Tuning a nanobody against a bacterial flavodoxin-like protein

The target is a bacterial flavodoxin-like domain-containing protein.

Target sequence: MSKSLVAYFSVTGTTKLVAQNLAEAIGADLYEIKPEVAYKTADLDWTNKQSRSSVEMADMSSRPAIQKPLPDMKYSVLYVGFPIWWYRVPSIINTFLESFDLTDVVVIPFATSGGSAMGKTNEALSPSCVGAVLKEGHRFSVHTSNDELKQWSESFNLGN

Starting nanobody, numbered sequentially along the chain: EVQLQASGGGFVQPGGSLRLSCAASGSKYDLRNVGWFRQAPGKEREFVSAIMDLLGVLSYYADSVKGRFTISRDNSKNTVYLQMNSLRAEDTATYYCAPMDGLGDYREYEYWGQGTQVTVSS

The predicted pose of the binder on its target:
Amino acid sequence: MSKSLVAYFSVTGTTKLVAQNLAEAIGADLYEIKPEVAYKTADLDWTNKQSRSSVEMADMSSRPAIQKPLPDMKYSVLYVGFPIWWYRVPSIINTFLESFDLTDVVVIPFATSGGSAMGKTNEALSPSCVGAVLKEGHRFSVHTSNDELKQWSESFNLGN
Amino acid sequence: EVQLQASGGGFVQPGGSLRLSCAASGSKYDLRNVGWFRQAPGKEREFVSAIMDLLGVLSYYADSVKGRFTISRDNSKNTVYLQMNSLRAEDTATYYCAPMDGLGDYREYEYWGQGTQVTVSS
């Protein structure tokens, strides 16, 4: 049983690739956070204020439903990966985190974007991480190597 | 940080056409998700068009340019194009391209390139 879980939400596959590489580099288990109802093309039209993603992200309290079964949360470290939406984490990550008792779990966000940093991610995640140790995360590109991902993970000194 | 290079601007008469290009010079960045933005003097930068690999390759356009502008990508050249037809004086602006690995408004994005000037005038 791994000490760590890498959980991720991905639409374009970029986050999926980084999450797979991270899990491989550090020997973590891997879990895909899938919406209960798949996003259709129209749902991702961020230029339409009435699209599902626009409505979800305009409401900081939104909690899009996710597919069951959830993983058995027996991990001391949880990495959560996602694309940057509206300069922060997509609300589906809040749904995932709120599904567990995260007391004393170290939660480490990571993101993919074309250039945006983590933005307001930790501000948005904090209400869903009560009792957890929420770390500052990092943005990665698809070009980030497994060695770089491993070194980043080791910088948190979680094996001490 | 990724900066993309926009080029191909110029002077054109109303009703004319231009094609802009967006490339990542010396970068290992694949141009899968790219947005075009523009800024006229004294105005805020605004979204123009985007091409994204989401649930297939999808193109997005601001209402002000729909039907006149076409965004496309040539994977063999790692280049994104913005074909601008039926140009109007209000299209006069500096045009920028930027990576879009996500959804939402990128106006607070800090790492814009120099852009390319488009001037539509009689």

All structures and binding changes here are computed by a model that scores predicted interfaces; none is measured.

What does Asp101→Glu do in the binder's CDR3, where the aspartate rests against the target's Ser113 and Gly114?

Prediction: The replacement is neutral. Glutamate keeps the charge and meets the same target residues, so its extra length finds no new partner here. The starting nanobody remains the best design so far.

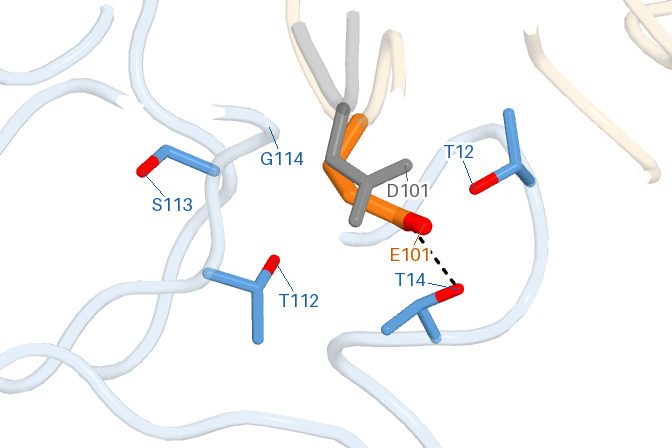
Asp101→Glu beside the target's Thr12, Thr14, Ser113 and Gly114, with the old side chain gray, the new one orange and target residues blue. Here and below, any dashes link polar atoms that lie close in one sampled model; the text counts only contacts that most of the models share.

How does the binder respond to Arg32→Ile and Tyr109→Ala? Arg32 in CDR1 grazes the target's Thr12, while Tyr109 in CDR3 lies against its Gly115.

Prediction: The modelled interface deteriorates. The binder shifts, Ile32 meets the target's Val142, and Ala109 has no stable partner. Contacts with the target's Lys40 and Tyr87 also go. Losing a flat ring against exposed glycine backbone could matter, but either replacement may be responsible. Neither is kept.

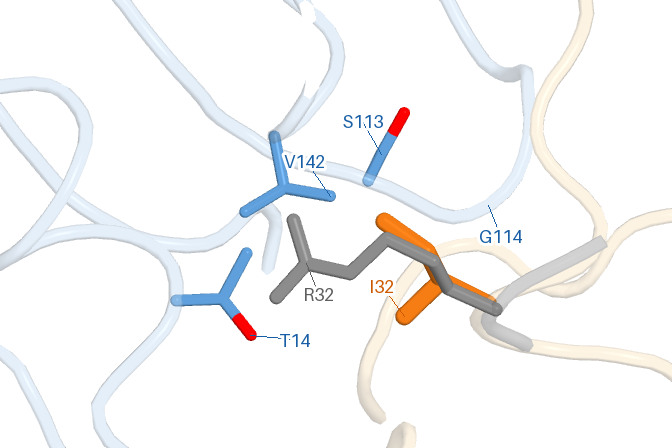
Arg32→Ile near the target's Thr14, Ser113, Gly114 and Val142, with the old binder laid onto the new pose.

What happens with Gly104→Asp and Glu108→Pro, both in CDR3? Gly104 brushes the target's Trp46 and Trp86, and Glu108 leans on its Tyr87 and hydrogen-bonds to it through the backbone.

Prediction: The pair is inferior by the score and is dropped. The model cannot place this binder reliably, so there are no contacts to interpret. Proline restricts the backbone and lacks an amide hydrogen, which might disturb the loop.

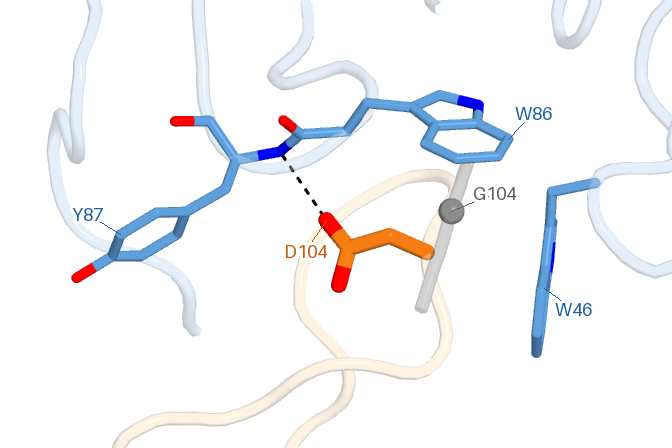
Gly104→Asp with the target's Trp46, Trp86 and Tyr87.

And Gly104→Glu with Asp105→Ala? Both original residues skim the target's Trp46 and Trp86, and Asp105 also skims Tyr87.

Prediction: The score is essentially unchanged. Glu104 settles against both tryptophans and Ala105 against the target's Ile84, while the binder's Leu54 loses touch with Thr12. There appears to be room for a long side chain at 104, but the starting design stays.

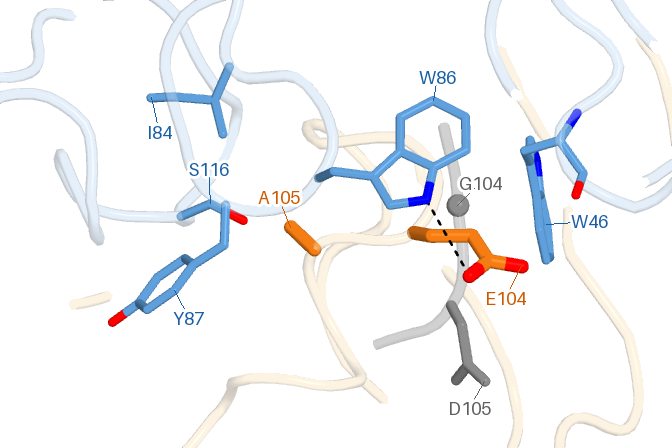
Asp105→Ala and Gly104→Glu near the target's Trp46, Ile84, Trp86 and Tyr87, with the old binder laid onto the new pose.

What comes of combining Asp101→Glu with Gly104→Arg? The aspartate sits against the target's Ser113 and Gly114, and the glycine is at the edge of its Trp46 and Trp86.

Prediction: The modelled interface improves, and this becomes the best design so far. Glu101 now hydrogen-bonds to the target's Thr12 and Thr14 and contacts Thr112 and Ser113, while Arg104 lies against both tryptophans. The binder's Glu1 gains a salt bridge to Arg139 and its Leu55 a backbone hydrogen bond to Thr41, though Leu54 leaves Thr12.

Arginine's flat, positive tip suits aromatic rings, and threonine hydroxyls suit a carboxylate. Since Glu101 alone was neutral, Arg104 may help seat the loop so that the glutamate reaches its partners.

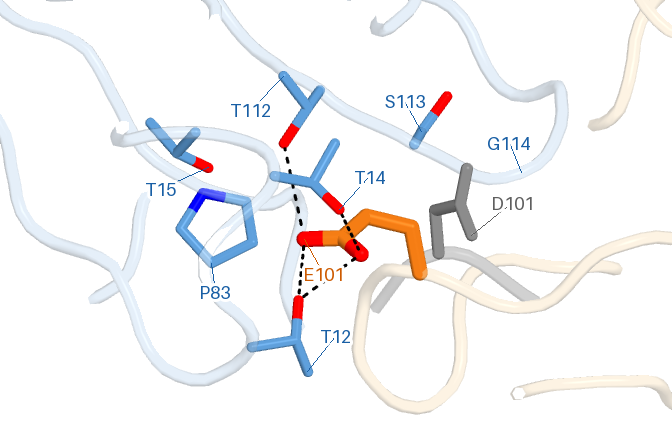
Asp101→Glu among the target's Thr12, Thr14, Thr15, Thr112 and Ser113.

Does side-chain branching matter in CDR2? This step makes Leu54→Ile, where the binder's leucine touches the target's Leu44.

Prediction: The effect is neutral, and Leu54 stays. Isoleucine keeps the Leu44 contact and adds Thr12, but the binder's Leu55 loses Leu44 and its bond to Thr41, and Tyr60 loses Thr47. Either hydrophobic shape seems acceptable.

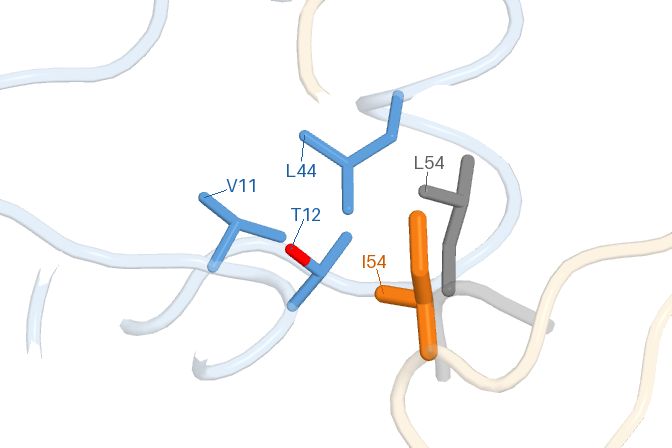
Leu54→Ile with the target's Val11, Thr12 and Leu44.

What follows from Tyr29→His and Pro99→Ala? Tyr29 in CDR1 contacts the target's His143, and Pro99 in CDR3 contacts its Gly114.

Prediction: The pair is strongly deleterious and is discarded. No trustworthy binding arrangement emerges. Proline may hold the base of CDR3 in shape, but its role cannot be separated from that of the smaller ring at 29.

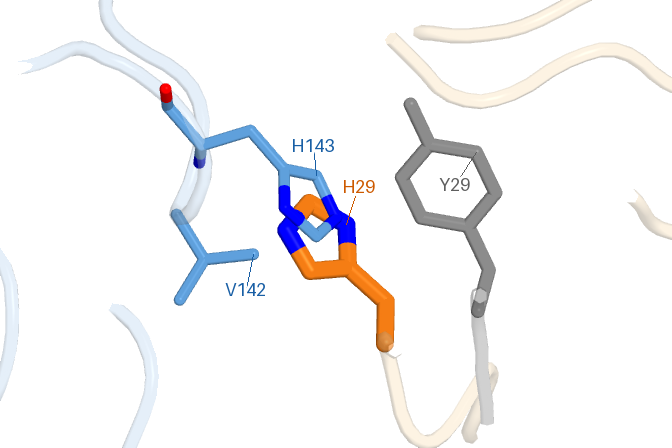
Tyr29→His near the target's Val142 and His143, with the variant laid onto the earlier design's pose.

How do Gly56→Arg and Glu108→Gly fare together? Gly56 in CDR2 only just reaches the target's Thr41, while Glu108 rests on its Tyr87.

Prediction: This design is superior by the score, and both replacements carry forward. Arg56 lies against Thr41, and Gly108 lightly touches the target's Tyr87 and residues 115 to 117. The binder's Asp105 trades its earlier hydrogen bond to Ser116 for one made through its own backbone, and gains another to the backbone of Gly114. The Tyr29 contact with His143 and the Leu55 bond to Thr41 disappear. Glycine may let CDR3 settle differently, though neither replacement is tested alone.

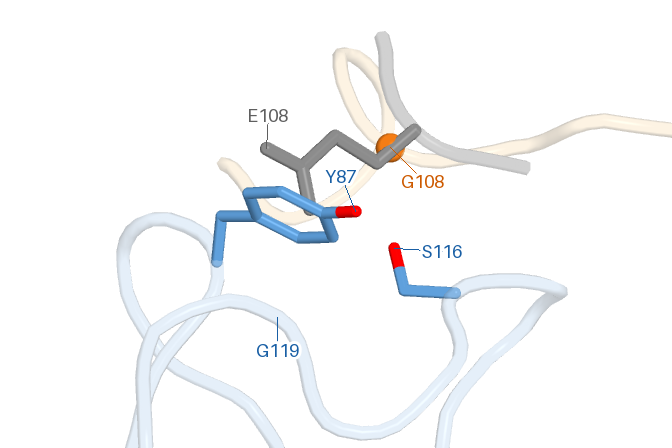
Glu108→Gly beside the target's Tyr87, Ser116 and Gly119.

What about Leu54→Ser, which puts a small polar group where the binder's leucine meets the target's Leu44?

Prediction: The modelled interface deteriorates sharply, so Leu54 stays. Serine makes no lasting contact, the neighbouring Leu55 also loses Leu44, and Asp105 loses its backbone bond to Ser116. Tyr29 regains His143, to little apparent benefit. With isoleucine tolerated and serine not, position 54 probably needs hydrophobic bulk.

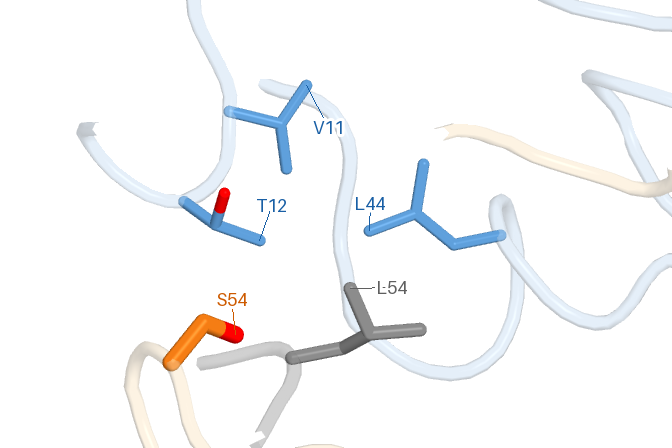
Leu54→Ser with the target's Val11, Thr12 and Leu44.

Where do Leu55→Arg and Gly108→Asn lead? The binder's Leu55 nestles among the target's Lys40, Thr41 and Leu44, while Gly108 sits loosely by its Tyr87 and Ser116.

Prediction: Together they are deleterious, and neither is adopted. Arg55 finds no stable partner. Asn108 contacts Tyr87 and the binder's Glu110 gains a backbone bond to Gly115, but Asp105 reverts to its earlier bond with Ser116 and releases Gly114. A positive charge may sit poorly near Lys40 and Leu44, and the CDR3 rearrangement could also contribute.

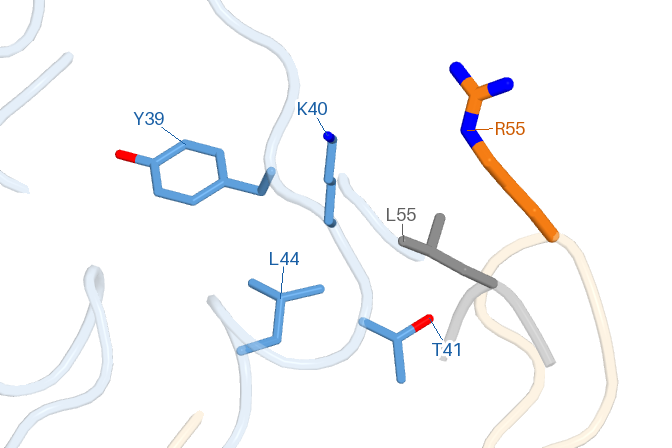
Leu55→Arg beside the target's Tyr39, Lys40, Thr41 and Leu44.

What is the effect of Arg56→Pro with Arg104→Gly? These binder arginines contact the target's Thr41 and its Trp46 and Trp86, respectively.

Prediction: The variant is inferior by the score, and both arginines stay. Pro56 still touches Thr41, but Leu55 next door loses Lys40, Thr41 and Leu44. Gly104 scarcely reaches the tryptophans, although other CDR3 residues pick up contacts with Gly114 and Trp86. A distorted CDR2 and less cover for the rings are both plausible causes.

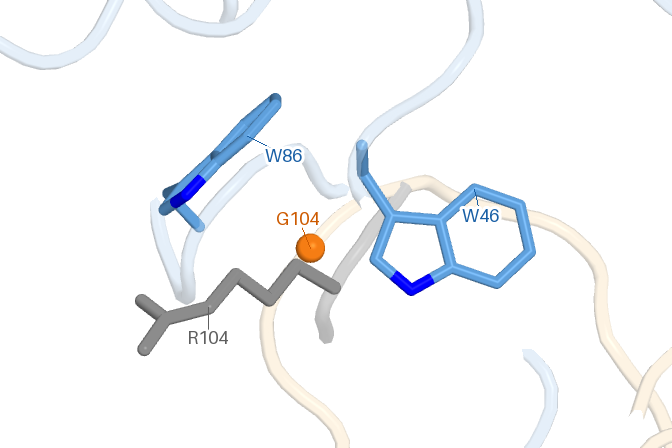
Arg104→Gly with the target's Trp46 and Trp86.

How does the design take Arg32→Tyr and Tyr106→Lys? The binder's Arg32 makes glancing contact with the target's Thr12, and its Tyr106 lies against Trp46.

Prediction: The score is far inferior, and the pair is set aside. The model finds no dependable placement for the binder. Giving up an aromatic partner for Trp46 might be costly, but so might the new ring at 32.

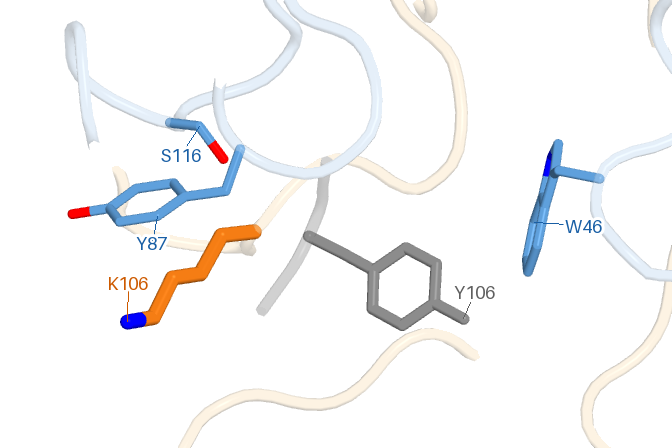
Tyr106→Lys near the target's Trp46, Tyr87 and Ser116.

What does Arg56→Tyr do by itself, at the binder position resting on the target's Thr41?

Prediction: The replacement is deleterious, so Arg56 remains. Tyrosine keeps the contact and even adds a hydrogen bond to Thr41, so the contacts do not explain the decline. An extra hydrogen bond is no guarantee of a better predicted interface.

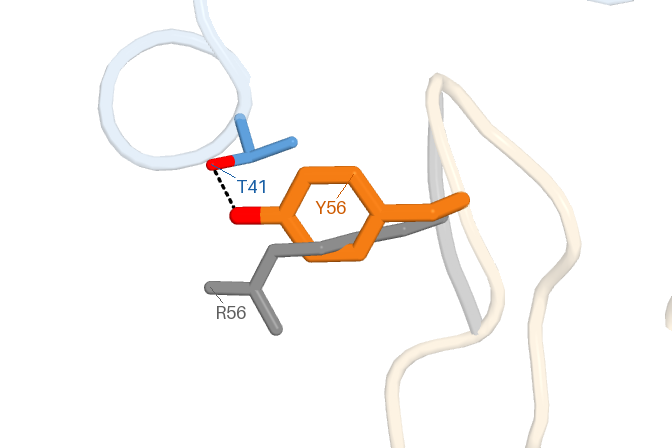
Arg56→Tyr beside the target's Thr41.

What happens in CDR3 with Met100→Glu and Leu103→Met? Met100 touches the target's Trp46. Leu103 sits among its Leu44, Trp46, Trp85 and Trp86, with backbone hydrogen bonds to Ile84 and Trp86.

Prediction: The modelled interface deteriorates severely, and both replacements are rejected. No reliable complex results. A carboxylate beside this hydrophobic cluster could be expensive to strip of water, and flexible methionine may fill leucine's place less well.

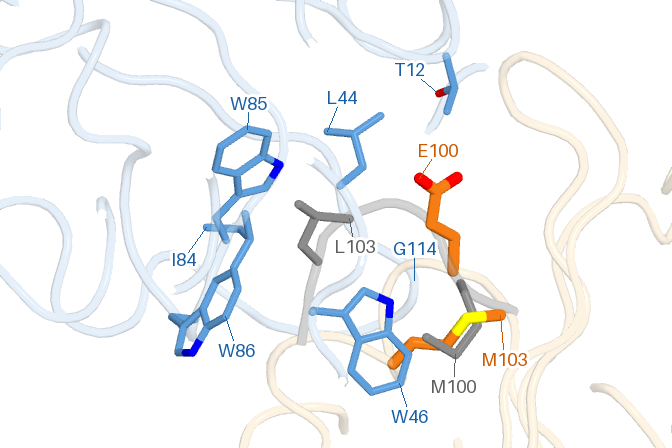
Leu103→Met and Met100→Glu near the target's Leu44, Trp46, Trp85 and Trp86, with the variant laid onto the earlier design's pose.

How about Arg56→Thr with Gly108→Leu? The binder's arginine contacts the target's Thr41, and its glycine hovers near Tyr87 and residues 115 to 117.

Prediction: This combination is heavily deleterious and is not kept. The binder changes position, with Thr56 still on Thr41 and Leu108 against the target's Lys120. New contacts form with Val11, Asp45 and Tyr87, but the binder's Glu101 loses its bonds to Thr12 and Thr14, and Phe47 leaves Trp46. Those losses may account for the drop, whichever replacement drives the shift.

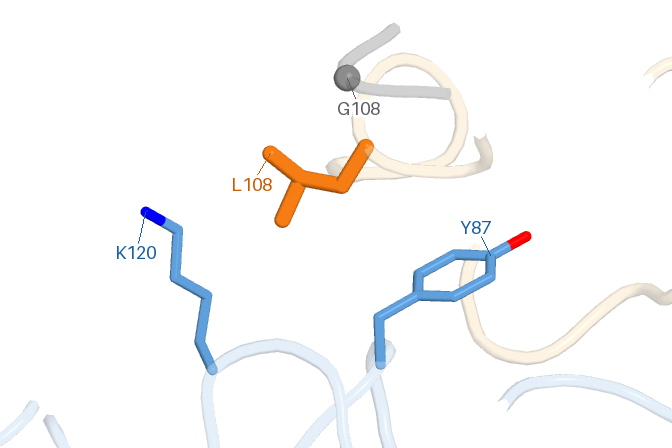
Gly108→Leu near the target's Tyr87 and Lys120, with the old binder laid onto the new pose.

What does Glu101→Ser change? The binder's glutamate hydrogen-bonds to the target's Thr12 and Thr14 and touches Thr112 and Ser113.

Prediction: The serine variant is much inferior by the score, so Glu101 stays. Serine still touches Thr14 and bonds to the backbone of Ser113, but both threonine hydrogen bonds are gone. This single replacement suggests that the site needs a carboxylate's reach, its charge, or both.

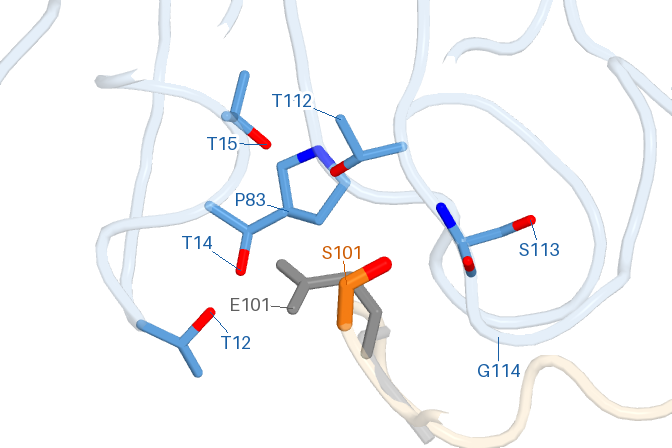
Glu101→Ser among the target's Thr12, Thr14, Thr15, Thr112 and Ser113.

What results from Arg107→Leu in CDR3, where the arginine currently has no consistent contact with the target?

Prediction: The replacement is beneficial and is kept. Leu107 lies against the target's Trp86, while the binder's Leu103 gives up its backbone bond to Ile84. The gain probably comes from exchanging an unpartnered charge for a hydrophobic group that covers more of the tryptophan.

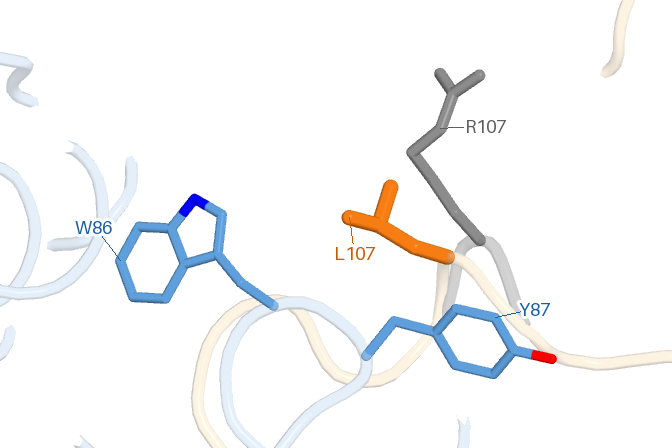
Arg107→Leu beside the target's Trp86 and Tyr87.

That design is the best overall. It carries Gly56→Arg, Asp101→Glu, Gly104→Arg, Arg107→Leu and Glu108→Gly, and its confidently modelled interface is far superior to the starting one by the score.

Final nanobody: EVQLQASGGGFVQPGGSLRLSCAASGSKYDLRNVGWFRQAPGKEREFVSAIMDLLRVLSYYADSVKGRFTISRDNSKNTVYLQMNSLRAEDTATYYCAPMEGLRDYLGYEYWGQGTQVTVSS

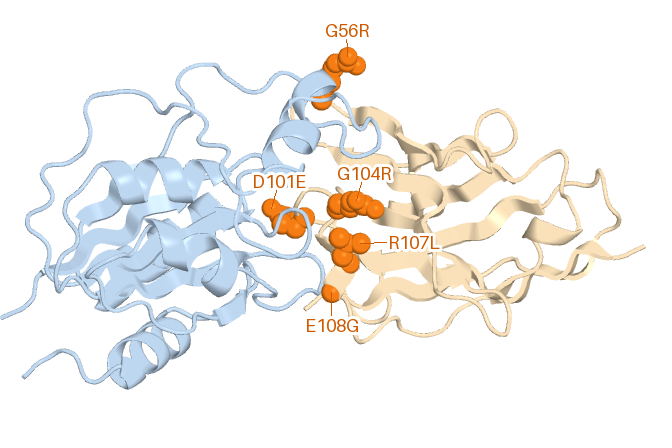
The whole final complex, with the target pale blue, the binder pale orange and side chains that differ from the start as orange spheres.

The predictions favor a binder that covers the target's Trp46 and Trp86. Leu103 sits at the centre of that patch, with a backbone bond to Trp86, supported by Met100, Arg104 and Leu107 and by the framework's Phe47 and Tyr60. Nearby, the target's Leu44 suits leucine or isoleucine at binder position 54, with Leu55 alongside. Arginine is preferred to tyrosine at 56, though the contacts do not show why.

On the polar side, the predictions favor glutamate at binder position 101, reaching the target's Thr12 and Thr14. The target's Gly114 to Ser116 stretch takes hydrogen bonds from Asp105, Tyr109 and the backbone of Gly108.

The clearest things to avoid are serine at binder positions 54 or 101 and tyrosine at 56. Paired replacements give weaker grounds for caution about charge at 55 or 100, a larger residue in place of Gly108, and the loss of Pro99, Leu103, Tyr106 or Tyr109.